# Fitting a minibinder to an ankyrin repeat surface

This site posed a problem of mixed chemistry: a binder had to cover nonpolar and aromatic side chains on helices while accommodating the arginines and exposed backbone of neighboring loops. The target was an ankyrin repeat domain-containing protein from Pseudomonadota, possibly just one domain of it. All structures and binding effects here were computed, not measured, and may be mistaken.

Target sequence: MEPANIFEAARAANLVATRAFLDAGAKVDAVNNAGFTALECAAMGTNGTPADEHLPVLRLLIEAGSTLEHQGRGGRTALYLAAEFSRGPEAVQLLLDAGSKGRYS

Starting 91-residue minibinder: MKLTVENALEFAKEAMKLAGVPADKFKPEVLGQTDTVITLLFTKGDIRTRLKVFLLPSGRIVVPMRIYKAGDEDDPDKSINPIFVMPPLKN

In silico complex, binder last:
Amino acid sequence: MEPANIFEAARAANLVATRAFLDAGAKVDAVNNAGFTALECAAMGTNGTPADEHLPVLRLLIEAGSTLEHQGRGGRTALYLAAEFSRGPEAVQLLLDAGSKGRYS
Amino acid sequence: MKLTVENALEFAKEAMKLAGVPADKFKPEVLGQTDTVITLLFTKGDIRTRLKVFLLPSGRIVVPMRIYKAGDEDDPDKSINPIFVMPPLKN
């Protein structure tokens, strides 16, 4: 089944569909009905998608200018979501390298 | 460095201090462990602080945290959800 929108494409790690929605004019920082951007959807992923498959989609959305510090439900950023949903240490590192912030001591 | 339960507890306690949670009043429990992630639950009465201590490829430590009450485990709107990028532990 093909994704109906950029949010479904991003959550499913579907790089081709995610790129196609961006090329067709999808706004990179638009939110779905739950208040998540495509970057946040990619960071959450789905059960059954290997964690490393989301890296190209995360990279694409970052390069397209996604706002890294957008807060979805519970004040959670893409950085938090990637870490909490265990997209693997590589996804968390990618977001930090792109400029995502946490709190420091 | 290698991620161990011992250093993960130290990172978790420091993150809790930064969040204003007095870790010494809580009982820690290890919920899960891999080479790169240790999941911890700190409990004091009804108050829960669940953390993951992530070892990144760069060697940095990242600690997502969720502070919530028992019974609210699945509602992110009923929790405080900070994430900390930790400094190295002091030697």

Binder strands 3 and 4 lay across target Tyr80, Ala83, Pro89 and Val92, while strand 5 ran alongside the target's C-terminal tail. Each variant was made from the running best and compared with it, and every mutation was in the binder.

## The charged rim and helix 1

With p.Arg50Lys, predicted affinity was essentially unchanged. Arg50 had formed a salt bridge with target Glu84, whereas the shorter lysine found no stable partner. The bridge was apparently dispensable, as exposed ion pairs competing with water often are.

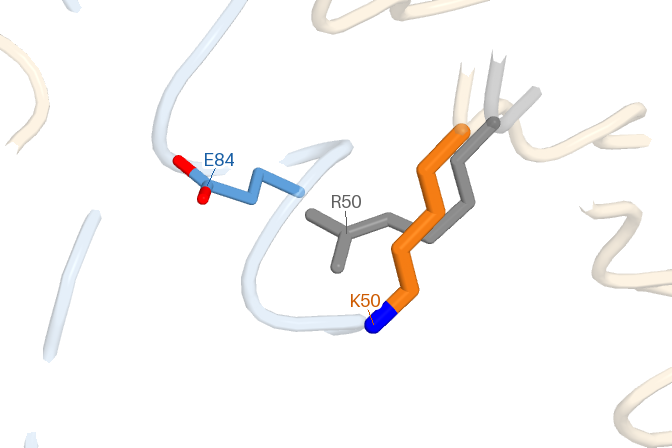
p.Arg50Lys near target Glu84, with the old side chain gray, the new one orange and target residues blue. These views use one predicted model apiece and draw its polar contacts as dashes; the text follows the consensus of the predictions, so the two can differ.

The variant p.Asp77Asn + p.Pro87Phe was predicted to bind worse. Loop residue Asp77 had paired with target Arg73 and hydrogen-bonded to the backbone of target Gly74, but neutral asparagine only brushed the arginine. Phe87 lost proline's faint contact with target Ser105. Binder Asp75 also lost its bridge to Arg73, so a loosened acidic loop was a plausible cause, though neither mutation was tested alone.

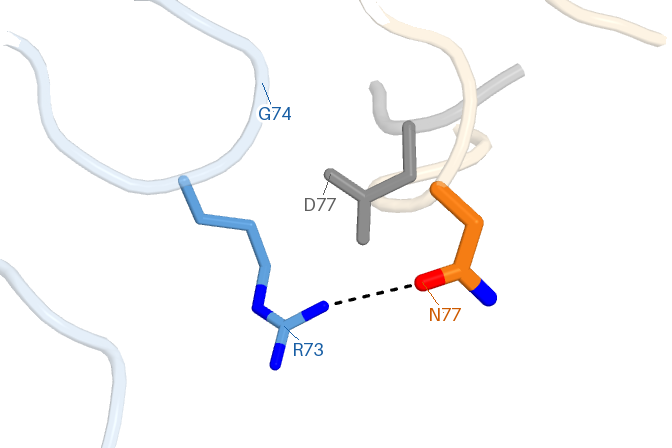
p.Asp77Asn with target Arg73 and Gly74.

In helix 1, p.Leu18Tyr ranked about level with the starting design. Leucine had rested against target Ser105, and tyrosine leaned on target Tyr104 instead, trading one tail contact for another.

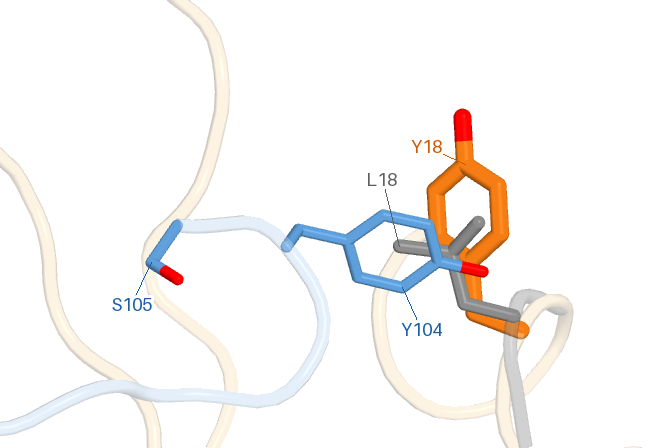
p.Leu18Tyr with target Tyr104 and Ser105.

## Strand 5 and the nonpolar patch

Predicted affinity fell sharply with p.Glu14Asp + p.Val85Lys. No reliable binding arrangement emerged, so the new contacts were unknown. Glu14 in helix 1 had only grazed target Ser105, but Val85 in strand 5 had made a backbone hydrogen bond with target Arg103 and sat against target Tyr104. A charge in place of this nonpolar, strand-favoring residue seemed the likelier problem.

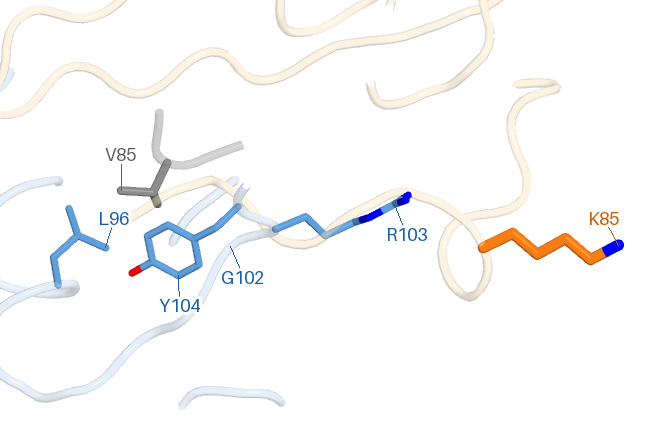
p.Val85Lys, laid onto the earlier design's pose, with target Leu96, Gly102, Arg103 and Tyr104.

The conservative p.Ile83Leu made no real difference to predicted binding. Leucine kept both the packing against target Leu79 and Tyr80 and the backbone bond to target Arg103, suggesting that either branching pattern fitted.

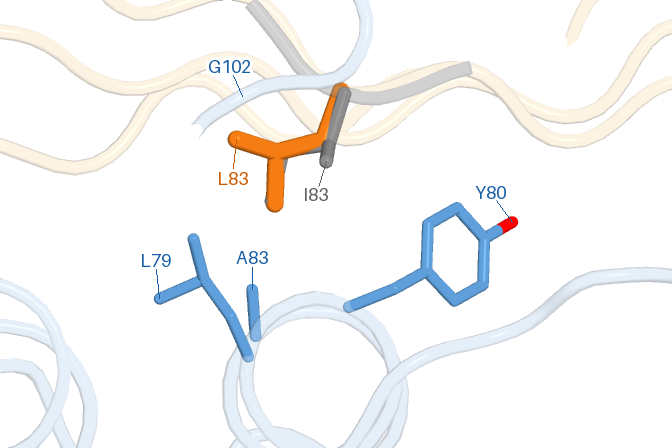
p.Ile83Leu with target Leu79, Tyr80, Ala83 and Gly102.

Next door, p.Phe84Met was expected neither to help nor to hurt. Phenylalanine had lain against target Arg103, while flexible methionine settled against target Tyr104. An aromatic ring did not appear essential.

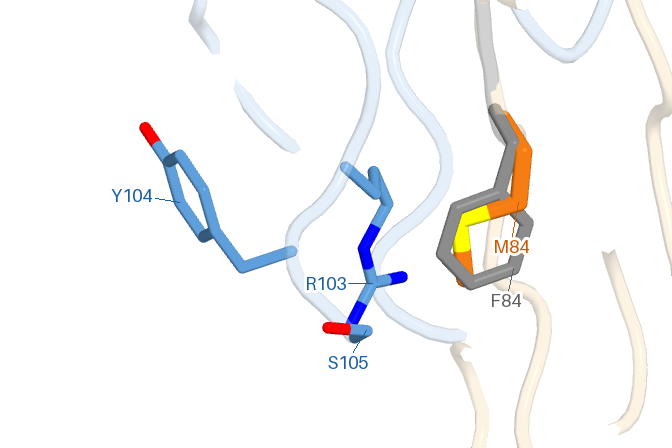
p.Phe84Met with target Arg103, Tyr104 and Ser105.

Predicted affinity decreased with p.Val62Phe + p.Val85Phe. In strand 4, Phe62 kept valine's contact with target Val92 and reached target Leu79 too. However, Phe85 lost the backbone bond to target Arg103 and hardly met target Tyr104, and binder Met65 lost its backbone bond to target Tyr80. One or both rings may have been too bulky for the strands to sit properly.

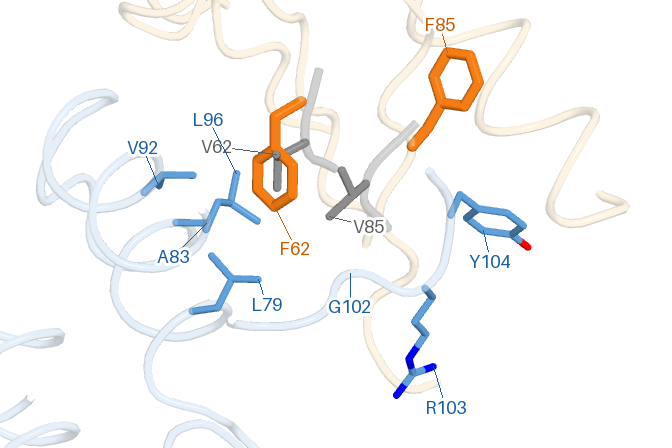
p.Val62Phe + p.Val85Phe amid target Leu79, Val92, Leu96, Arg103 and Tyr104.

The pair p.Leu56Phe + p.Asp75Pro ranked lower. In strand 3, Phe56 retained leucine's contacts with target Pro89 and Val92 but not Gln93, and binder Ser58 lost its backbone bond to that glutamine. Proline could not replace Asp75's salt bridge to target Arg73, and binder Arg66 ended up near the like-charged target Arg76. Either mutation could have been responsible, and the starting design remained the running best.

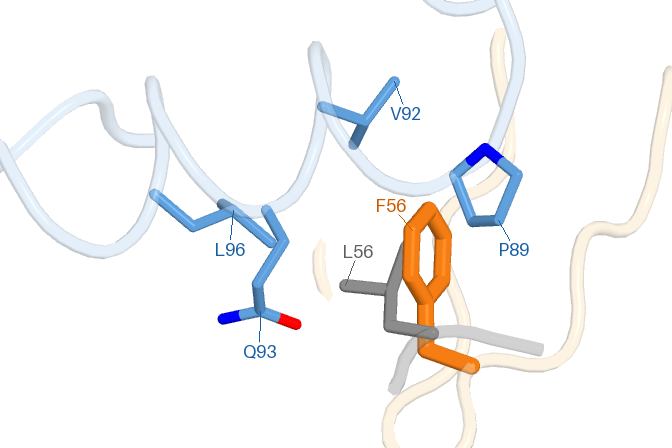
p.Leu56Phe with target Pro89, Val92, Gln93 and Leu96.

## Around the target's C-terminal tail

Predicted affinity rose with p.Ala19Gln + p.Pro82Val, which became the running best. Ala19 in helix 1 had made no lasting contact, whereas the longer, polar glutamine hydrogen-bonded to target Arg103. In strand 5, Val82 kept proline's light touch on target Tyr80 and also brushed Arg103. Valine generally suits a strand better than proline, so either mutation might have contributed. The gain came despite binder Met65 losing its backbone bond to Tyr80.

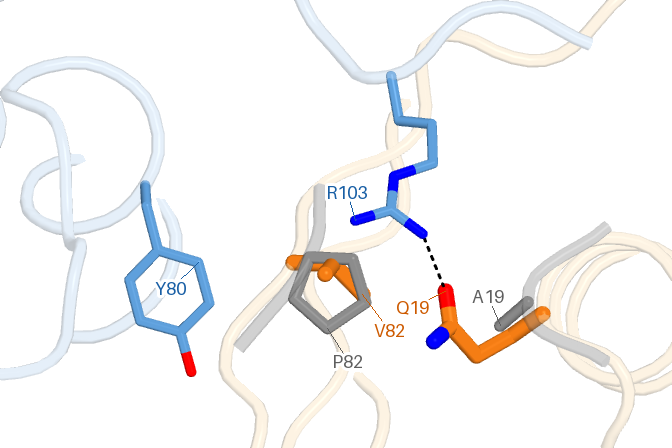
p.Ala19Gln + p.Pro82Val with target Tyr80 and Arg103.

Adding p.Pro87Ser left the ranking about the same. The loop proline had scarcely reached target Ser105, and serine made no consistent contact, so there was probably little to lose.

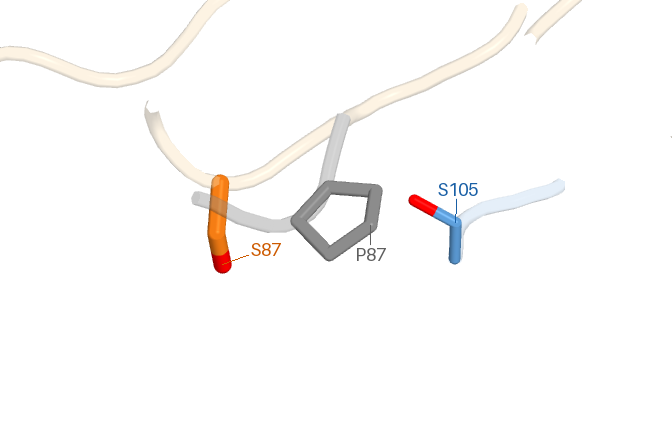
p.Pro87Ser near target Ser105.

On this new background, p.Ile83Leu again left predicted affinity steady. Its contacts with target Leu79, Tyr80 and Arg103 persisted. Extra packing elsewhere, including binder Val82 against Arg103, brought no evident benefit.

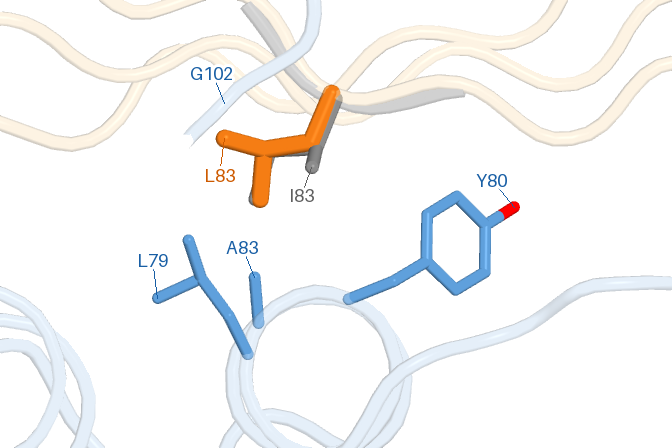
p.Ile83Leu with target Leu79, Tyr80, Ala83 and Gly102.

The combination p.Leu18Ser + p.Arg50Lys was predicted to bind about as well as the running best. The small serine nearly lost touch with target Ser105, and lysine again gave up the bridge to target Glu84. Both contacts looked peripheral.

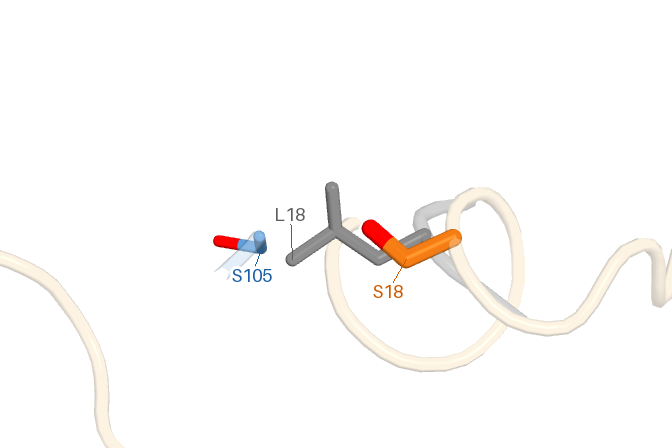
p.Leu18Ser near target Ser105.

For p.Leu18Asp, predicted affinity showed no clear shift. Aspartate exchanged leucine's contact with target Ser105 for a salt bridge and a backbone hydrogen bond to target Arg103. The cost of stripping water from the charges may have offset these bonds. With leucine, tyrosine, serine and aspartate all tolerated, position 18 seemed to matter little.

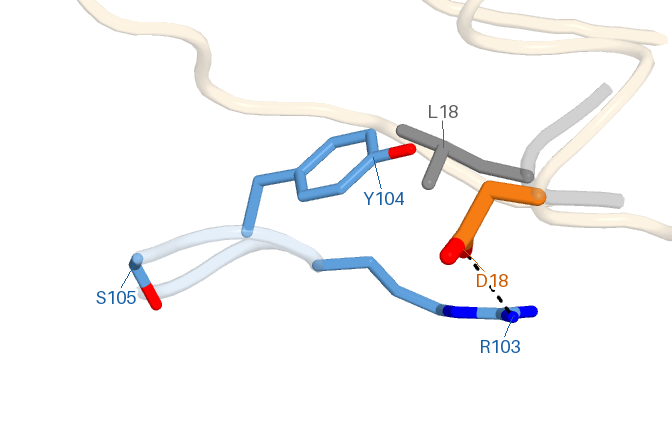
p.Leu18Asp with target Arg103, Tyr104 and Ser105.

The variant p.Arg50Lys + p.Val82Tyr was expected to hurt binding. Lysine once more lost the bridge to target Glu84, but that had been harmless before, pointing to Tyr82. Its ring pressed against target Arg103 and gave up valine's slight contact with target Tyr80. Its bulk may have been awkward, though the contacts did not clearly explain the decline.

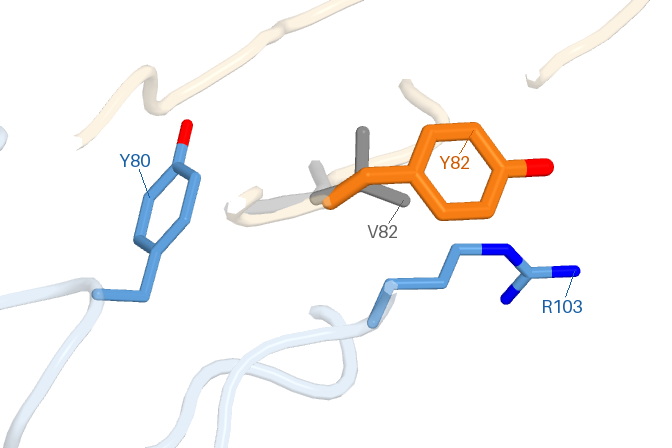
p.Val82Tyr with target Tyr80 and Arg103.

## Facing target Tyr80, Ala83 and Glu84

With p.Pro64Met, predicted affinity increased, and this variant became the running best. In strand 4, proline had contacted target Tyr80 and Ala83; methionine kept both and extended to target Glu84. Binder Met65 regained its backbone bond to Tyr80, Lys52 bonded to the backbone of Ala83, and Phe54 reached target Val92. The longer, flexible side chain probably let the sheet seat more snugly, even though Arg50's salt bridge disappeared.

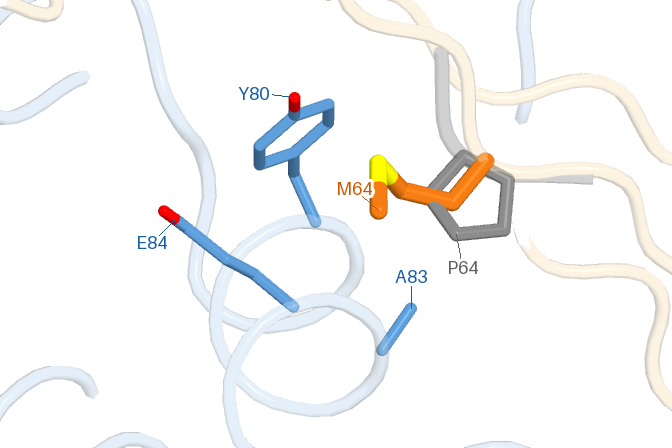
p.Pro64Met with target Tyr80, Ala83 and Glu84.

The charge reversal p.Arg50Glu ranked roughly equal to the running best. Arg50 no longer engaged the target, and neither did glutamate, which presumably stayed far enough from target Glu84 to avoid much repulsion.

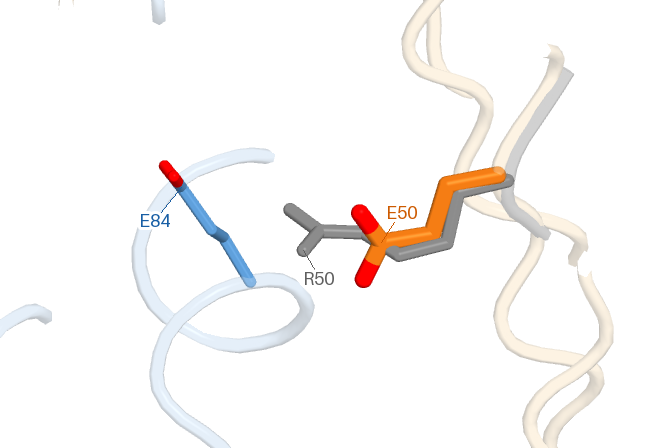
p.Arg50Glu near target Glu84.

## What this target wants from a binder

The best design overall carried p.Ala19Gln + p.Pro64Met + p.Pro82Val. It ranked far higher than the starting design, and its interface was predicted with confidence.

Final sequence: MKLTVENALEFAKEAMKLQGVPADKFKPEVLGQTDTVITLLFTKGDIRTRLKVFLLPSGRIVVMMRIYKAGDEDDPDKSINVIFVMPPLKN

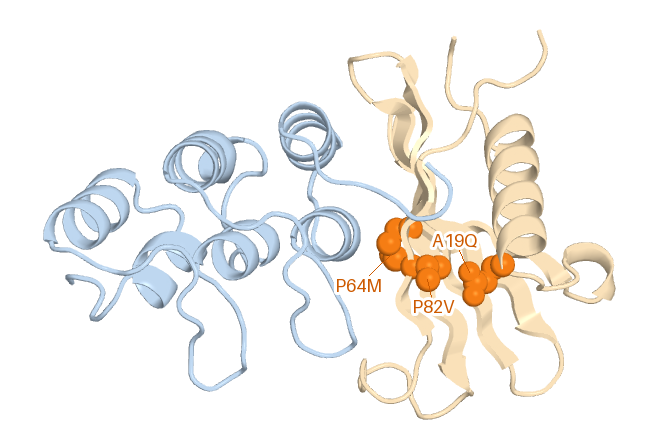
The final complex, with the target pale blue, the binder pale orange and the side chains changed by p.Ala19Gln + p.Pro64Met + p.Pro82Val as orange spheres.

The predictions favored a nonpolar sheet face, with binder Phe54, Leu56, Val62, Met64 and isoleucine or leucine at 83 covering target Leu79, Tyr80, Ala83, Pro89 and Val92. Methionine in place of proline at 64 was the only gain traced to a single mutation.

Along the tail, they favored backbone pairing between strand 5 and target Arg103, compact valines at binder positions 82 and 85, and a hydrogen-bonding Gln19, although Gln19 and Val82 were only introduced together. At the rim, they supported keeping binder Asp75 and Asp77 opposite target Arg73. Binder Lys52 and Ser58 supplied further hydrogen bonds but were never varied.

Binder positions 18 and 50 were permissive, and salt bridges there earned no predicted advantage. Methionine at 84 and serine at 87 were also tolerated. The predictions argued against lysine at 85, removing the loop's acidic charges, and aromatic rings at 56, 62, 82 or 85, with the caution that each was seen only alongside another mutation.